A nanobody against a DUF6292 domain-containing protein

The starting design is a nanobody modelled against a DUF6292 domain-containing protein from Actinomycetes, with all three CDR loops meeting the target. The structures and the effects on binding all come from computation, not experiment.

Target sequence: MPSRRPHPPLDAVWEYLAEVTGTLGVGLESCTVDQDSPVSAYVALDGEFRAHPGRDTALLWNEIHGWAAAIETHSGEDLIVVRYLGGNTIAPPAVQVAHFVKALRENADPPGRRTPPLLRPPDLAALLEGRPSAKARRPTR

Starting design: QLQLVESGGGLVQAGGSMRLSCAASRNVDISYMGWHRQAPGKQRELVAKIVDDETDYADSVKGRFTISRDNTKNTVYLQMNSLKVEDTAVYYCAAFLSRRWRTYWGQGTQVTVSS

Computed backbone of the complex, before any changes:
Amino acid sequence: MPSRRPHPPLDAVWEYLAEVTGTLGVGLESCTVDQDSPVSAYVALDGEFRAHPGRDTALLWNEIHGWAAAIETHSGEDLIVVRYLGGNTIAPPAVQVAHFVKALRENADPPGRRTPPLLRPPDLAALLEGRPSAKARRPTR
Amino acid sequence: QLQLVESGGGLVQAGGSMRLSCAASRNVDISYMGWHRQAPGKQRELVAKIVDDETDYADSVKGRFTISRDNTKNTVYLQMNSLKVEDTAVYYCAAFLSRRWRTYWGQGTQVTVSS
């Protein structure tokens, strides 16, 4: 199993995820981060996407493609990506990610791309640099 | 399951060249392929990746290494020129399957650069 040791880029990823999950109303306990390349994350969601009733839903993120929305198969063993958020950054503002999720829940033909975007950040740490530390952020109810 | 098979490693003198190959057992949903390396006692690091036609390299290898892909053979190559002792590592091929959202790794091939 991959190691989850603290690392400057990985700390910045967790800080970004805390902002996104806080905006979505889910806790960090719903997240996992894989520090192997590509650096990636999984966020379990509640609720359903309009086009995929009855399926468990998740957000996925990695340093190459940015955010993607996925459903789980009925067996629960596999993920199927249904939309990529797109845009020009792997780390859009948390409100943009929340809007993406809301659109998926409300629309049978939501925004985003069906194919993985080509996002080429020059440096993951530099992209995320300058964010205030959120490591001790208290959850709100 | 996806299988990745690396070949081409071995012993080479500093200043020399070597080409690594990685063959994928299938070509379904592979959104990127790349090479990573791990020297003893160090963390595995990205060396080069190719996503569609776009390539990217670690700073330490820019200008010396070239990644390429044979679109007809599910195969990616790493051409390594001007090799340095610091390039000594186990080199791993990686492929990311976008639909499965998972990275698959090869078994690794040793590259040893002698002074």
């Amino acid at each position: 199993m991959p190691s989850r040791r603290p690392h400057p880029p990985l700390d910045a990823v967790w800080e970004y995820l805390a902002e996104v999950t806080g905006t979505l109303g889910v806790g960090l306990e719903s997240c996992t981060v894989d520090q192997d390349s590509p650096v990636s994350a999984y966020v379990a969601l509640d609720g359903e996407f309009r086009a995929h009733p009855g399926r468990d839903t998740a957000l996925l993120w990695n340093e190459i493609h940015g955010w993607a929305a996925a459903i789980e198969t009925h067996s629960g063993e596999d993920l199927i990506v249904v939309r990529y958020l797109g845009g020009n950054t792997i780390a859009p503002p948390a409100v943009q990610v929340a809007h993406f999720v809301k659109a998926l829940r409300e629309n049978a033909d939501p925004p985003g791309r069906r194919t993985p975007p080509l996002l080429r950040p020059p440096d993951l740490a530099a992209l995320l640099e300058g964010r205030p530390s959120a490591k001790a952020r208290r959850p709100t109810r | 399951q996806l299988q990745l098979v690396e070949s081409g490693g071995g012993l080479v003198q500093a200043g020399g060249s070597m080409r690594l190959s990685c063959a994928a057992s299938r070509n379904v949903d592979i959104s990127y392929m790349g090479w990573h390396r791990q020297a003893p006692g160090k963390q595995r690091e990205l060396v080069a990746k190719i996503v569609d036609d776009e390539t990217d390299y670690a700073d330490s290898v820019k200008g010396r290494f070239t990644i390429s892909r044979d679109n007809t053979k599910n195969t990616v190559y790493l051409q390594m020129n001007s090799l340095k002792v610091e390039d000594t590592a186990v080199y791993y091929c990686a492929a990311f399957l976008s639909r499965r959202w998972r990275t698959y790794w090869g078994q690794g091939t040793q590259v040893t650069v002698s002074s």

Numbering is sequential along each chain, with no antibody scheme. In the binder's CDR1, S31 hydrogen-bonds to target H65, and Y32 rests on target P38 and I64. CDR2 lies along target I64, L118 and R120. CDR3 reaches target P38 and D78 and a patch of strands around target L60 and V81. From the framework, R44 forms a salt bridge with target D36. Each trial makes one replacement in the best design so far.

What happens with R to G at position 99, in CDR3? Predicted affinity stays about level, and arginine is kept. Arginine only grazes target L79, I80 and V81, whereas glycine forms a backbone-to-backbone hydrogen bond with V81. The binder's R100 meanwhile loses its salt bridge to target D78, so gain and loss may cancel.

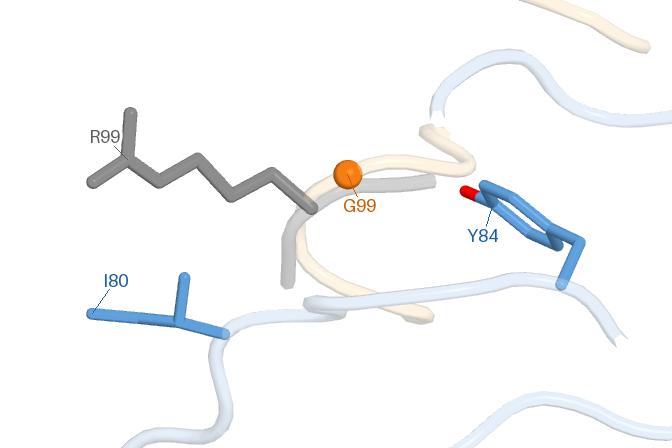
R to G at position 99, with the old side chain in gray, the new residue in orange and target I80 and Y84 in blue. Throughout, dashed lines are the polar contacts of just the one model drawn; only those that persist from model to model count as bonds in the text.

How does F to L at position 96, also in CDR3, fare? It is predicted to weaken binding and is dropped. Phenylalanine lies against target P38, while the leucine variant cannot be placed reliably on the target. Aromatic rings stack well on proline, which may be what leucine lacks.

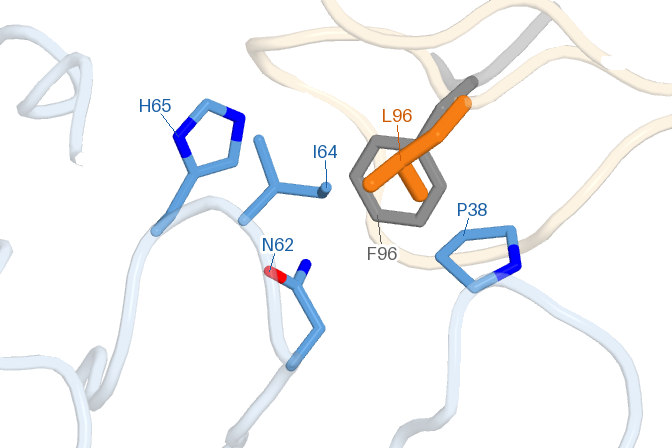
F to L at position 96, with target P38, N62, I64 and H65.

And F to R at position 96? Predicted affinity falls, so phenylalanine stays. Its contact with target P38 again gives way to an uncertain binding arrangement. Neither a branched hydrocarbon nor a long charged chain substitutes, which suggests that the ring itself matters.

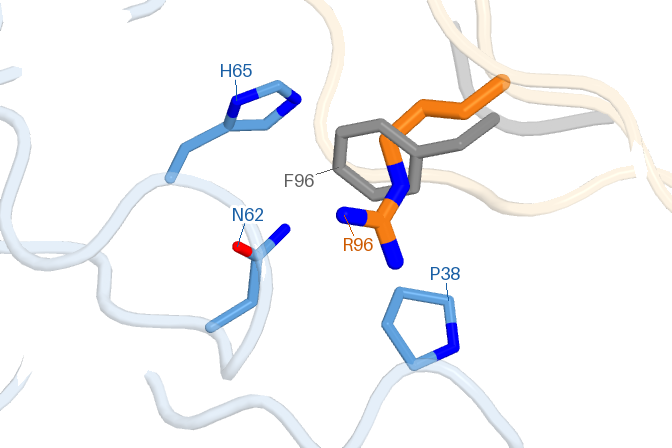
F to R at position 96, laid onto the earlier design's pose, with target P38, N62 and H65.

What does W to L at position 101, further along CDR3, do? Predicted affinity falls sharply, and the replacement is discarded. Tryptophan spreads across target L60, W61, N62, A68 and V81; with leucine, no dependable complex emerges. Leucine is hydrophobic too, but probably too small to cover these strands.

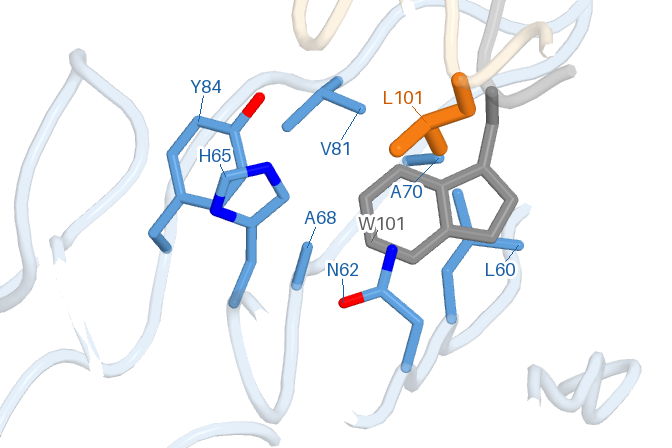
W to L at position 101, laid onto the earlier design's pose, with target residues including L60, N62, A68 and V81.

Turning to CDR2, what about E to Y at position 54? This is predicted to strengthen binding, and it becomes the best design so far. Glutamate lies against target L118 and R120, forming a salt bridge with the latter, while tyrosine holds no consistent contact here. The contacts do not explain the gain, but evidently a modelled salt bridge can be dispensable.

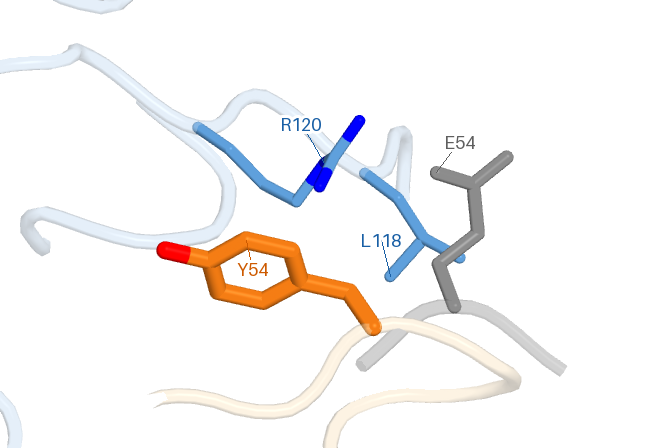
E to Y at position 54, with target L118 and R120.

Does T to Y at position 103, in CDR3, make a difference? Predicted binding is about the same, so threonine remains. Threonine skims target S37 and P38, whereas tyrosine presses on P38 and hydrogen-bonds to target N62. The binder also shifts: its F96 meets target H65, its S98 and W101 settle against target Y84, and its V51 leaves target I64. Added contacts need not mean a better interface.

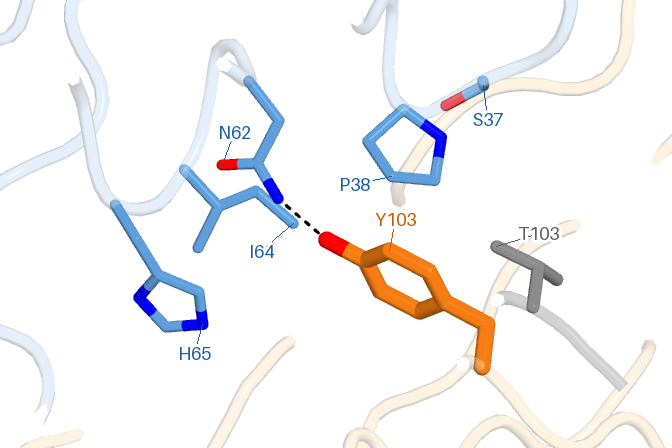
T to Y at position 103, with target S37, P38, N62, I64 and H65.

What follows from Y to F at position 32, in CDR1? It is predicted to be harmless, but offers no gain and is not kept. Tyrosine hydrogen-bonds to target S37 and touches target I64; phenylalanine, lacking the hydroxyl, sits against target P38 and I64. That hydrogen bond therefore seems expendable.

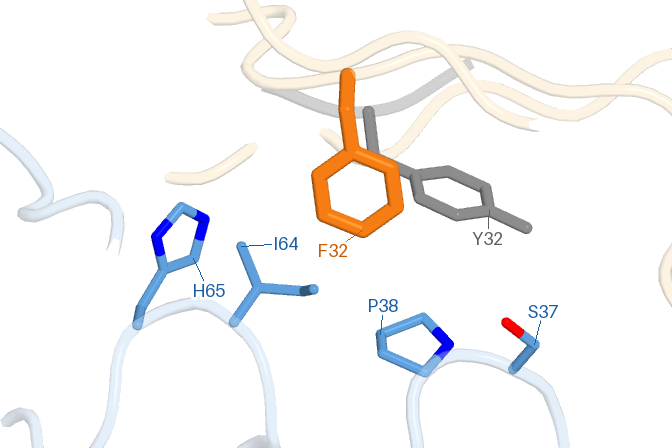
Y to F at position 32, with target S37, P38, I64 and H65.

How about W to V at position 101? It is predicted to weaken binding greatly, and tryptophan stays. In the best design so far, tryptophan covers the target's strand patch, including H65, while the valine variant finds no convincing placement. As with leucine, a small aliphatic group appears unable to stand in for the broad indole ring.

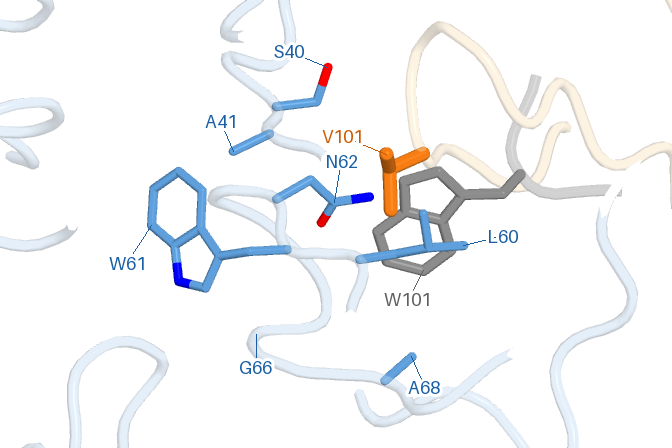
W to V at position 101, with target residues including L60, W61, N62 and A68.

What should we expect from S to G at position 98, in CDR3? The replacement is predicted to be very harmful and is set aside. Serine makes a backbone hydrogen bond with target Y84 and leans on target P116; with glycine, the binder's position becomes uncertain. Glycine removes the side chain and frees the backbone, so it may loosen the loop.

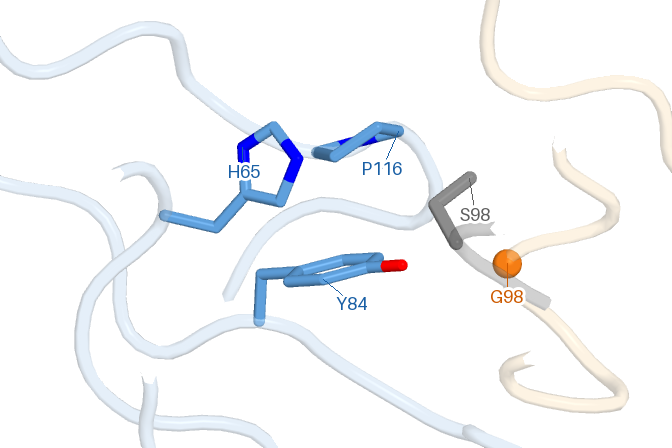
S to G at position 98, with target H65, Y84 and P116.

Where does R to Y at position 99 lead? Predicted affinity hardly moves, and arginine is retained. In the best design so far, arginine shares a backbone hydrogen bond with target V81. Tyrosine instead rests on target I80, and the binder's R100 loses its salt bridge with target D78. Since glycine is also tolerated, the side chain here seems to matter little.

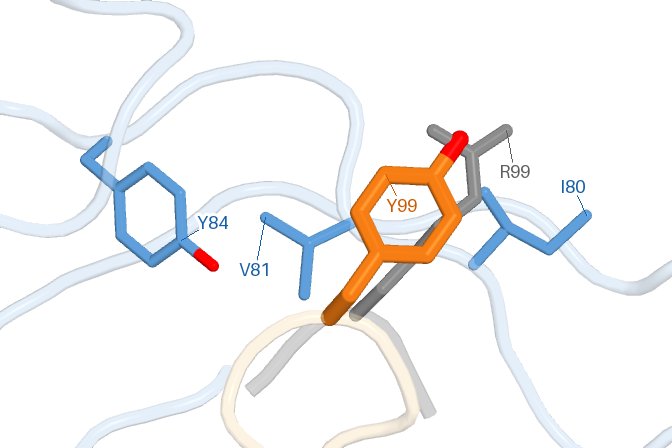
R to Y at position 99, with target I80, V81 and Y84.

What comes of S to P at position 98? Predicted affinity rises, and proline joins Y54 in the best design so far. It preserves serine's backbone hydrogen bond with target Y84 and contact with target P116, and adds packing against target H65. Proline also restrains the backbone, so, taken with the glycine result, this suggests that a firmer, better-filled loop suits the site.

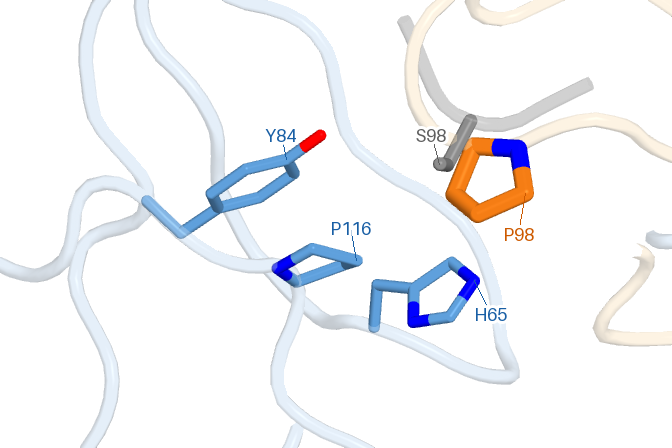
S to P at position 98, with target H65, Y84 and P116.

How does the design respond to W to F at position 101? Binding is predicted to weaken, so tryptophan is kept. Phenylalanine still reaches target L60, W61, N62, A68 and V81, exchanging target H65 for Y84. The loss is milder than with leucine or valine, consistent with a patch that favors a large aromatic surface.

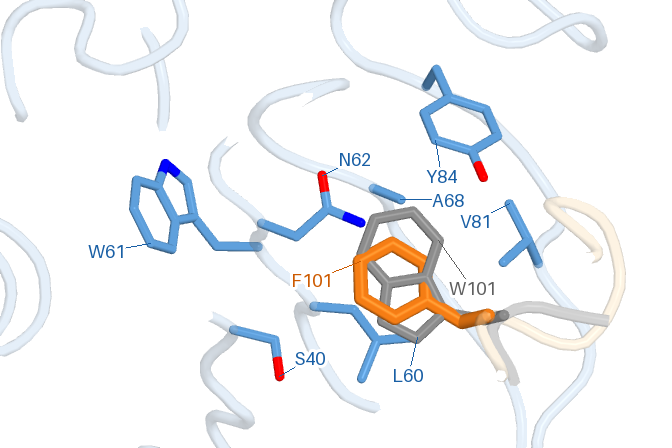
W to F at position 101, with target residues including L60, W61, N62, V81 and Y84.

Back in CDR1, what does Y to L at position 32 bring? It is predicted to be helpful and is carried forward. Leucine keeps the packing against target P38 and I64 but gives up the hydrogen bond to target S37, and the binder's D52 parts from target L118. A smaller nonpolar side chain may fit more comfortably, although the contacts alone do not account for the gain.

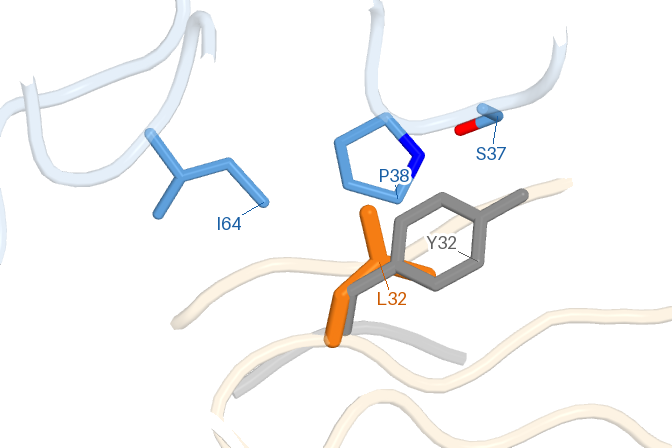
Y to L at position 32, with target S37, P38 and I64.

What is the effect of R to I at position 100, in CDR3? Predicted affinity rises, making this the best design so far. By this stage arginine only brushes target D78 and L79, and isoleucine just grazes L79. No new contact explains the result; perhaps the β-branched side chain steadies the loop.

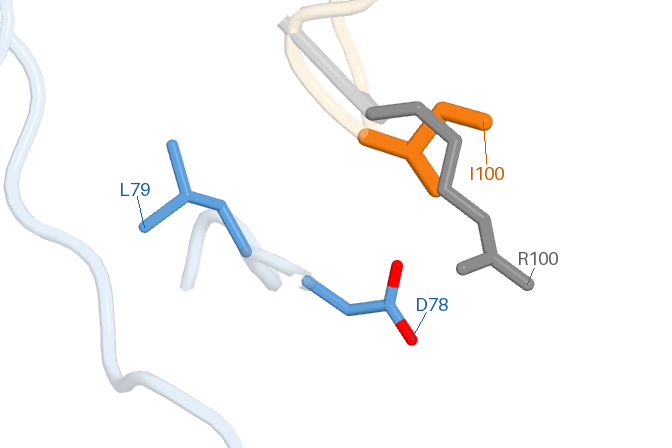
R to I at position 100, with target D78 and L79.

Does L to I at position 32 change anything? Predicted binding is essentially unchanged, and leucine stays. Leucine touches target P38 and I64, isoleucine only I64. The binder's F96 also comes away from target P38, and its P98 from target H65. Why these losses cost so little is unclear.

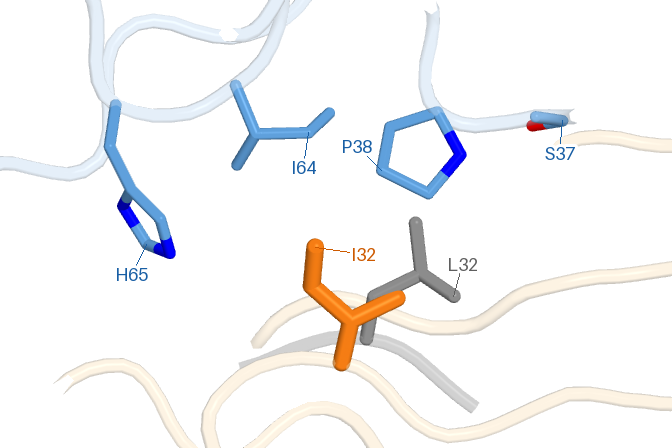
L to I at position 32, with target S37, P38, I64 and H65.

The best design overall combines Y to L at position 32, E to Y at position 54, S to P at position 98 and R to I at position 100. It is predicted to bind far more strongly than the starting design, with moderate confidence in the modelled interface.

Final design: QLQLVESGGGLVQAGGSMRLSCAASRNVDISLMGWHRQAPGKQRELVAKIVDDYTDYADSVKGRFTISRDNTKNTVYLQMNSLKVEDTAVYYCAAFLPRIWRTYWGQGTQVTVSS

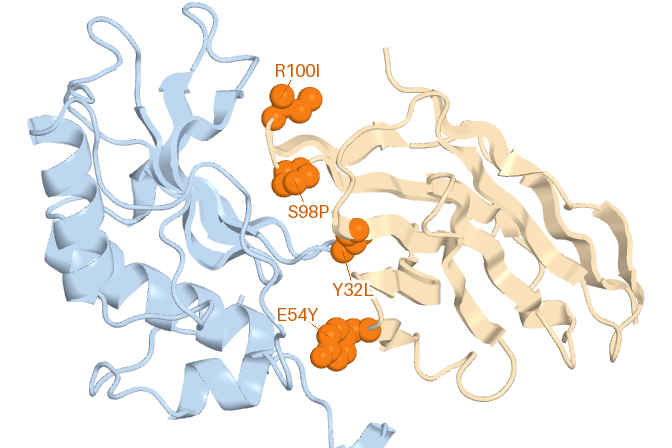
The whole final complex, with the target pale blue, the binder pale orange and the side chains that differ from the start as orange spheres.

So what does this target want from a binder? The predictions favor an interface carried by CDR3: tryptophan at 101 across the target's strands, phenylalanine at 96 against target P38 and H65, and proline at 98 beside target H65, Y84 and P116. They prefer leucine to tyrosine at 32, on target P38 and I64, with isoleucine about as good. They also favor isoleucine at 100 and tyrosine at 54, which in the final model lies against target R120 and hydrogen-bonds to it. The binder's R44, K49 and R102 form salt bridges with target D36, E63 and D78 respectively, though no trial tests them.

Binder positions 99 and 103 tolerate the replacements tried, without predicted gain. What the predictions argue against is glycine at 98, losing the aromatic ring at 96, and shrinking the tryptophan at 101, especially to an aliphatic side chain.